Mutations in an antibody Fv directed at a bacterial response regulator

An arginine on one helix of the target, a bacterial two-component system response regulator, marks this site: both chains of the starting antibody Fv converge on it. Aromatic side chains lie nearby, and the helix leads through a short loop into a strand.

Target: MATILIADDSATSRKAISSVLEPLGHRILHADDGRDAWDKIQSLKPDLVILDILMPQMGGFEISRQMKNTASLAHIGIIILTSLKEQTNKYWGLRQGADFYLTKPAHPKELLSCVSTLLETVK

Starting design: VH: QVQLVQSGAEVKKPGSSVKVSCKASGGAIHLYAVSWVRQAPGQGLEYLGYIVAVNKLENYNEKFKGRVTITADKSTSTAYMELSSLRSEDTAVYYCARSSKPFGGLYDLFAVWGQGTMVTVSS VL: DVVMTQSPLSLPVTLGQPASISCRSSQSLLERFGDNDLNWFQQRPGQSPRRLIYKASNRASGVPDRFSGSGSGTDFTLKISRVEAEDVGVYYCMQEFELSFTFGQGTKLEIK

The two are predicted to dock like this:
Amino acid sequence: MATILIADDSATSRKAISSVLEPLGHRILHADDGRDAWDKIQSLKPDLVILDILMPQMGGFEISRQMKNTASLAHIGIIILTSLKEQTNKYWGLRQGADFYLTKPAHPKELLSCVSTLLETVK
Amino acid sequence: QVQLVQSGAEVKKPGSSVKVSCKASGGAIHLYAVSWVRQAPGQGLEYLGYIVAVNKLENYNEKFKGRVTITADKSTSTAYMELSSLRSEDTAVYYCARSSKPFGGLYDLFAVWGQGTMVTVSS
Amino acid sequence: DVVMTQSPLSLPVTLGQPASISCRSSQSLLERFGDNDLNWFQQRPGQSPRRLIYKASNRASGVPDRFSGSGSGTDFTLKISRVEAEDVGVYYCMQEFELSFTFGQGTKLEIK
């Protein structure tokens, strides 16, 4: 059992993502903006985060960058799941340290596959 | 120590195509960024493109757009670069390179290099 | 297109002495997150290129600390504090600003 943090300012999005992940039986935490997400990442140290890019206070690119630049957080898996579909945004997400970049709406099997892959290769 | 082993030298006629392979020891090449660079005899380095198969990301040098295709085969842990409509000026050593880490970190694209594949285009 | 210009193109150096290679880009490589998208590569005679420096100043894994990179914006420098015989080869800078990838023309380092 792992701990997964879902950070998105849309309650509808967080609920949809939680529903896709439910069969895995992991502990799901929520954050509703970038500051809330950053505070929870630091205090709760989840095994995996699923980040939207466009959030109030602190965006997903900046959170990804800060996680990878912080030694105690650099091992945490990062999935970006966002409405931004352009290849340049995908490039920037992966460059800032994200492990996967998915566009909304994510195919449920694809999201589950990414989560499982990261939790199997944690470190 | 990961190694990238490329296919052997090729001699091709103008107008044909070449497909160079790049096999990663230890598997899982589809999880990494794989880039291709060439070097004409006595000349400098020239970027062709990269792919991150797992993230469905690709980038090609516009000079070669339409002639270069980069792919990865998960089952054989092998990346490929195909250059079509060959000309004598395409005579070069072709290198593959891989990122140091799976997932993320695209600033790290050229961490590990293959041994090079000489492609000679002559009539 | 971003043009990368290296100087000198040929650099004879006495063993044990410092060496310095300059790289200038036709536009700023400082991106929105504060990194400079500039790399340095070494290609020893008959070998594949090897990355030395990324993001202008970060040494790649396994690269000796006698190699250092510096600079920002349009002007970048690779320094070797004490040249060793194994340092002979061609050195390339490469920009990767915003999905664009361009190498400099190379600097051939030779021992006098």

All structures and effects described here are computed rather than measured. Numbering is sequential along each chain. Binder residues are marked heavy-chain or light-chain; unmarked residues, such as that arginine, Arg95, are the target's. Each mutant is made from and compared with the working design, the best so far.

(1) This mutant combines heavy-chain N55D (CDR-H2) and light-chain E96I (CDR-L3). The asparagine lies against Leu94 and Phe100 and makes backbone hydrogen bonds with Lys90, Asp99 and Tyr101; the glutamate forms a salt bridge with Arg95. With both mutations, predicted binding falls far below that of the working design. No reliable pose emerges, so the cause is uncertain, but placing a carboxylate near Asp99 and removing a partner of Arg95 could both be costly.

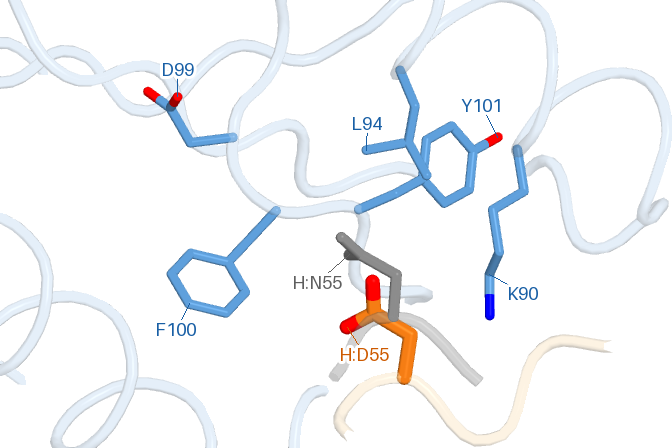
Heavy-chain N55D, laid onto the earlier design's pose, with the old side chain gray, the new one orange, and target Lys90, Leu94, Asp99, Phe100 and Tyr101 blue. Only one of the repeated predictions is pictured each time, with dashes for its possible hydrogen bonds; the text goes by what most predictions agree on, which may be fewer bonds.

(2) Heavy-chain L57Y (CDR-H2) replaces a leucine that rests on Gln87. The mutant shows essentially unchanged predicted binding and is not kept. The tyrosine reaches Lys90, Tyr91 and Leu94, but other heavy-chain contacts with Tyr91, Tyr101 and Thr117 disappear, which may cancel the gain.

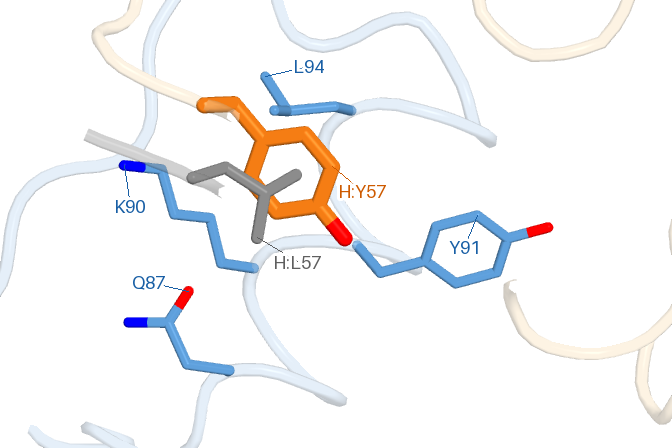
Heavy-chain L57Y with target Gln87, Lys90, Tyr91 and Leu94.

(3) Heavy-chain K101R and Y107E both lie in CDR-H3, where the lysine has no stable target contact and the tyrosine leans on Arg95. If both are applied, binding is predicted to rise, and this becomes the working design. The arginine forms a salt bridge with Asp99 and hydrogen-bonds to the Gly97 backbone, despite approaching the like-charged Lys68. The glutamate only grazes Leu94 and Arg95, so the arginine's hold on the loop is a plausible explanation, though this mutant cannot separate the two.

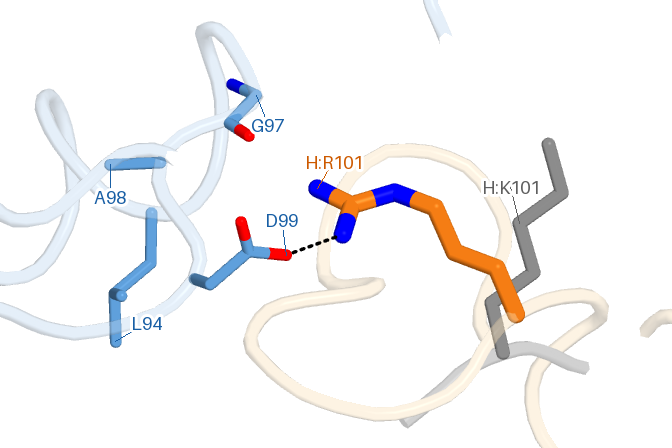
Heavy-chain K101R with target Leu94, Gly97, Ala98 and Asp99.

(4) Heavy-chain N55Q alters the asparagine that meets Lys90, Leu94, Asp99 and Phe100, and light-chain E96T replaces the glutamate paired with Arg95. Modelling places the mutant below the working design. Glutamine preserves the asparagine's contacts, whereas threonine makes only a backbone hydrogen bond with Tyr91, and heavy-chain Leu106 loses its backbone hydrogen bond with Arg95. A weaker hold on Arg95 is the likely cost.

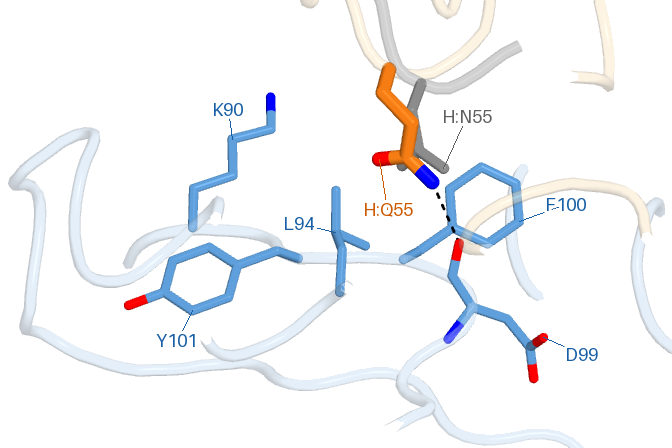
Heavy-chain N55Q with target Lys90, Leu94, Asp99, Phe100 and Tyr101.

(5) Heavy-chain F103L (CDR-H3) is paired with light-chain R32L (CDR-L1). The phenylalanine spans Asp99, Phe100, Thr117, Leu118 and Thr121, and the arginine touches Trp92. Together the mutations lower predicted binding. The heavy-chain leucine misses Thr117 and Leu118, and the light-chain leucine scarcely reaches Trp92; either loss of packing could be responsible.

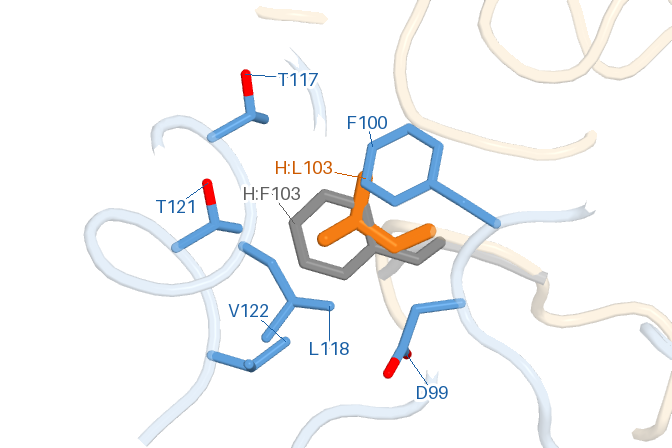
Heavy-chain F103L with target Asp99, Phe100, Thr117, Leu118, Thr121 and Val122.

(6) Heavy-chain R101Y replaces the arginine that engages Gly97 and Asp99. The mutant shows poorer predicted binding. Tyrosine finds no lasting contact, and this single mutation supports the inference that the target loop favors a positively charged hydrogen-bond donor.

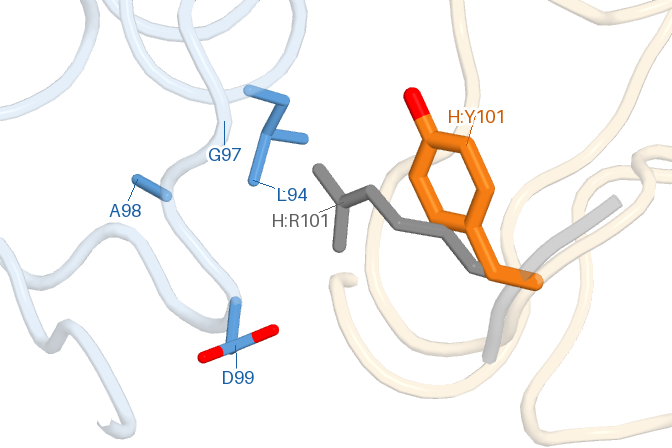
Heavy-chain R101Y with target Leu94, Gly97, Ala98 and Asp99.

(7) Heavy-chain L31V (CDR-H1) changes a leucine with no regular target contact, while light-chain F33H (CDR-L1) changes a ring set against Phe61, Trp92 and Gln96. If both are applied, binding is expected to drop sharply. Valine stays clear of the target, and histidine contacts only Arg65. The smaller, more polar ring probably suits the aromatic patch poorly, although an indirect effect of the valine is possible.

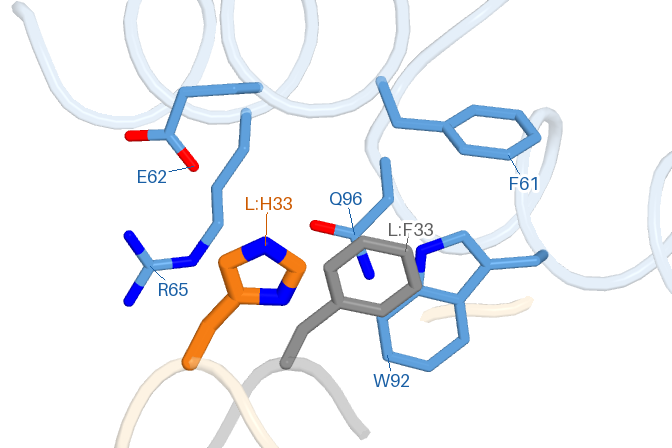
Light-chain F33H with target Phe61, Glu62, Arg65, Trp92 and Gln96.

(8) Heavy-chain S100G (CDR-H3) accompanies light-chain E31D (CDR-L1). The serine has no consistent target partner, and the glutamate rests on Trp92. Computation places the mutant above the working design, which it replaces. Glycine adds no contact and aspartate stays on Trp92, but heavy-chain Arg101 gains a hydrogen bond to the Ala98 backbone and no longer lies near Lys68. The benefit may therefore come from an adjusted loop shape, through either mutation.

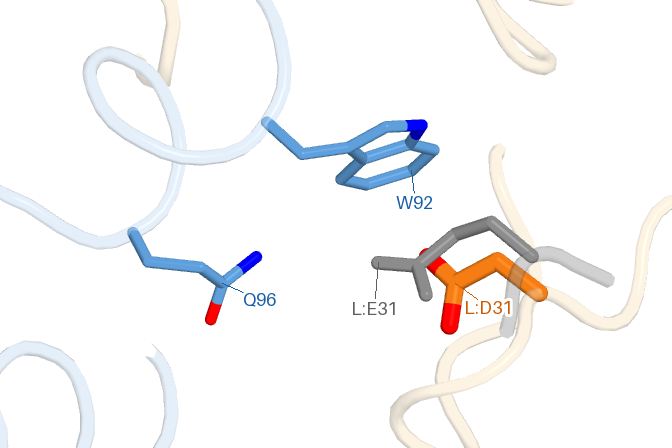
Light-chain E31D with target Trp92 and Gln96.

(9) Heavy-chain L57F and E107R replace side chains that touch Lys90 and Arg95, respectively. With both on the binder, predicted binding stays about flat, and neither is kept. Phenylalanine covers Gln87, Lys90, Tyr91 and Leu94, while arginine meets Lys68, Gln96 and Gly97 and hydrogen-bonds to Asn69. However, heavy-chain Arg101 loses its hold on Gly97 and Ala98, suggesting that the two arginines compete for the loop.

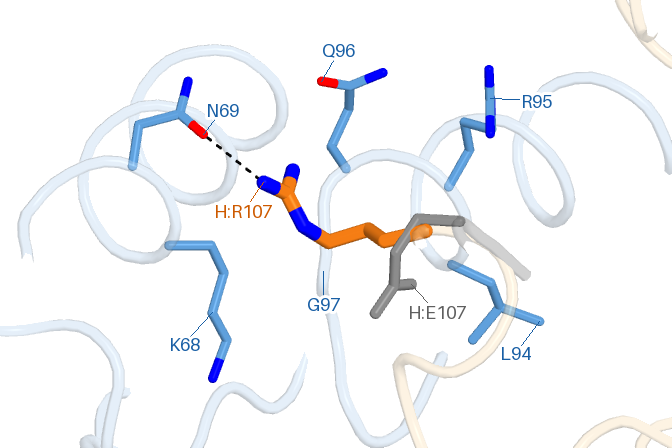
Heavy-chain E107R with target Lys68, Asn69, Leu94, Arg95, Gln96 and Gly97.

(10) Heavy-chain R101Y is combined with light-chain D37G (CDR-L1). The arginine now bonds to Asp99 and the backbone of Leu94, Gly97 and Ala98; the aspartate forms a salt bridge with Arg95. The mutant shows much poorer predicted binding. Tyrosine again fails to engage, and glycine hardly reaches Arg95. Losing two salt bridges at once probably explains the size of the drop.

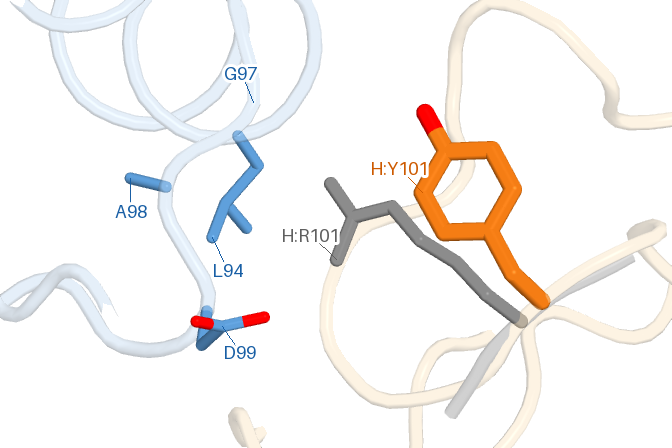
Heavy-chain R101Y beside target Leu94, Gly97, Ala98 and Asp99.

(11) Light-chain L99P (CDR-L3) replaces a leucine lying against Tyr91. If it is applied, binding is predicted to go up, and the mutation is carried forward. Proline has no persistent target contact, but heavy-chain Tyr50 now meets Tyr91, light-chain Asp37 meets Trp92, and heavy-chain Leu106 regains a backbone hydrogen bond with Arg95. Proline may reshape or stiffen its loop so that neighboring residues fit more closely.

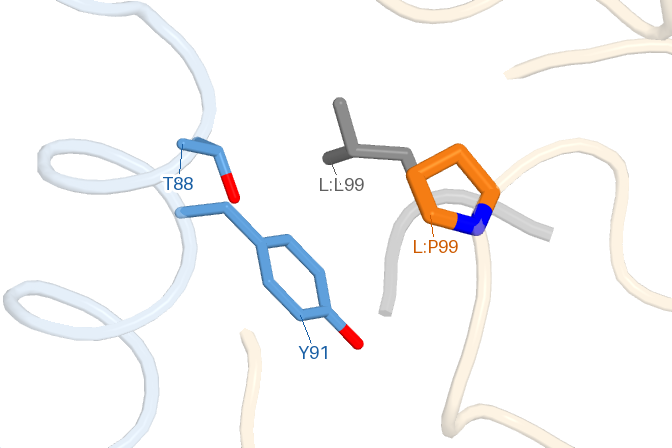
Light-chain L99P with target Thr88 and Tyr91.

(12) Heavy-chain V54F (CDR-H2) enlarges a valine resting on Phe100, and light-chain F33Y adds a hydroxyl to the ring among Phe61, Arg65, Trp92 and Gln96. The prediction puts this mutant below the working design. Both new rings keep those partners, but the tyrosine lacks its predecessor's backbone hydrogen bond with Arg65, and some packing on Trp92 and Arg95 is lost elsewhere. Added bulk may disturb the fit, though the contacts do not single out either mutation.

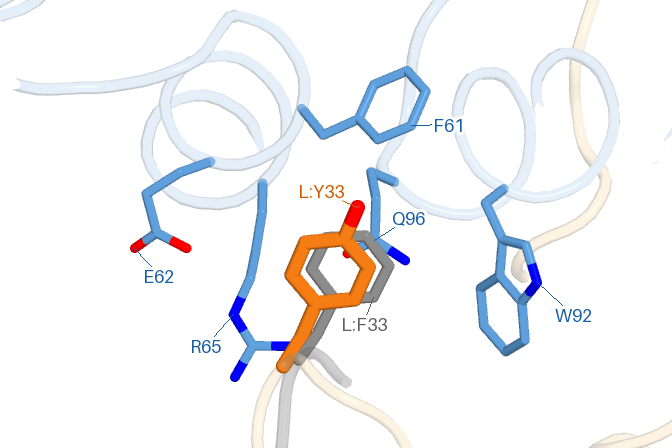
Light-chain F33Y with target Phe61, Glu62, Arg65, Trp92 and Gln96.

(13) Heavy-chain F103H changes the ring that covers Asp99, Phe100, Thr117, Leu118 and Thr121. With this mutation, predicted binding goes down. Histidine retains Asp99 and Phe100 but loses the helical residues, suggesting that a larger, nonpolar ring is needed to bridge strand and helix.

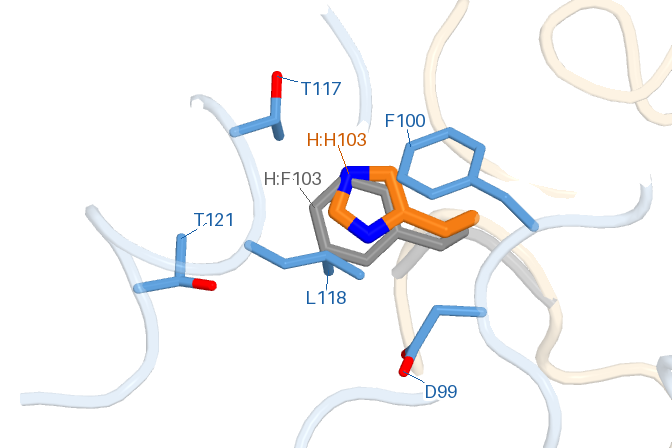
Heavy-chain F103H with target Asp99, Phe100, Thr117, Leu118 and Thr121.

(14) Light-chain D31N and F101Y (CDR-L1 and CDR-L3) alter residues that touch Trp92 and Tyr91, respectively. The mutant shows about the same predicted binding and is not adopted. Both contacts persist, and the tyrosine adds a hydrogen bond to Tyr91, perhaps offset by lost heavy-chain contacts with Tyr91 and Arg95.

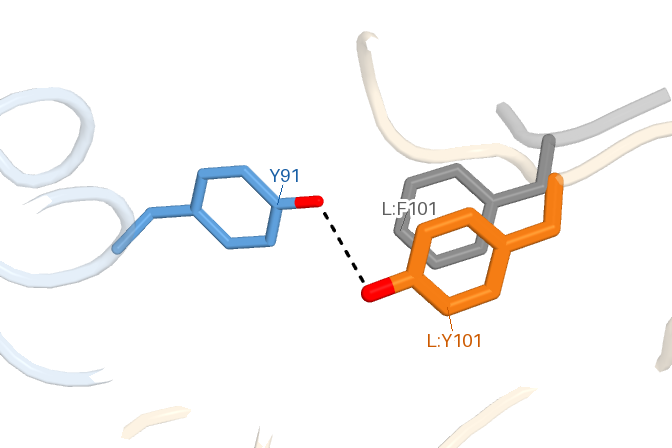
Light-chain F101Y with target Tyr91.

The best design is mutant 11, which carries heavy-chain S100G, K101R and Y107E and light-chain E31D and L99P. Its interface is confidently modelled, and its predicted binding is far better than that of the starting design.

Final design: VH: QVQLVQSGAEVKKPGSSVKVSCKASGGAIHLYAVSWVRQAPGQGLEYLGYIVAVNKLENYNEKFKGRVTITADKSTSTAYMELSSLRSEDTAVYYCARSGRPFGGLEDLFAVWGQGTMVTVSS VL: DVVMTQSPLSLPVTLGQPASISCRSSQSLLDRFGDNDLNWFQQRPGQSPRRLIYKASNRASGVPDRFSGSGSGTDFTLKISRVEAEDVGVYYCMQEFEPSFTFGQGTKLEIK

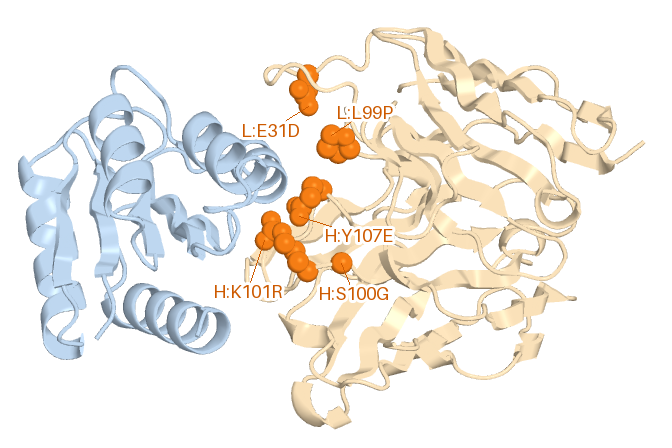
The final complex, with the target pale blue, the binder pale orange, and side chains that differ from the start as orange spheres.

The predictions favor a binder that answers the site's charges: light-chain Asp37 and Glu96 pair with Arg95, while heavy-chain Arg101 pairs with Asp99 and hydrogen-bonds to the adjoining backbone. They favor phenylalanine on either side, at heavy-chain 103 between Phe100 and Leu118 and at light-chain 33 against Phe61 and Trp92. A neutral amide at heavy-chain 55 appears suited to the backbone at Asp99 and Tyr101, and proline at light-chain 99 seems to help indirectly. Of these positions, only heavy-chain 101 and 103 and light-chain 99 are tested singly; the other preferences are inferred from paired mutations. The predictions argue against removing the salt bridges or making either phenylalanine smaller or more polar, and show no net gain from an aromatic ring at heavy-chain 57.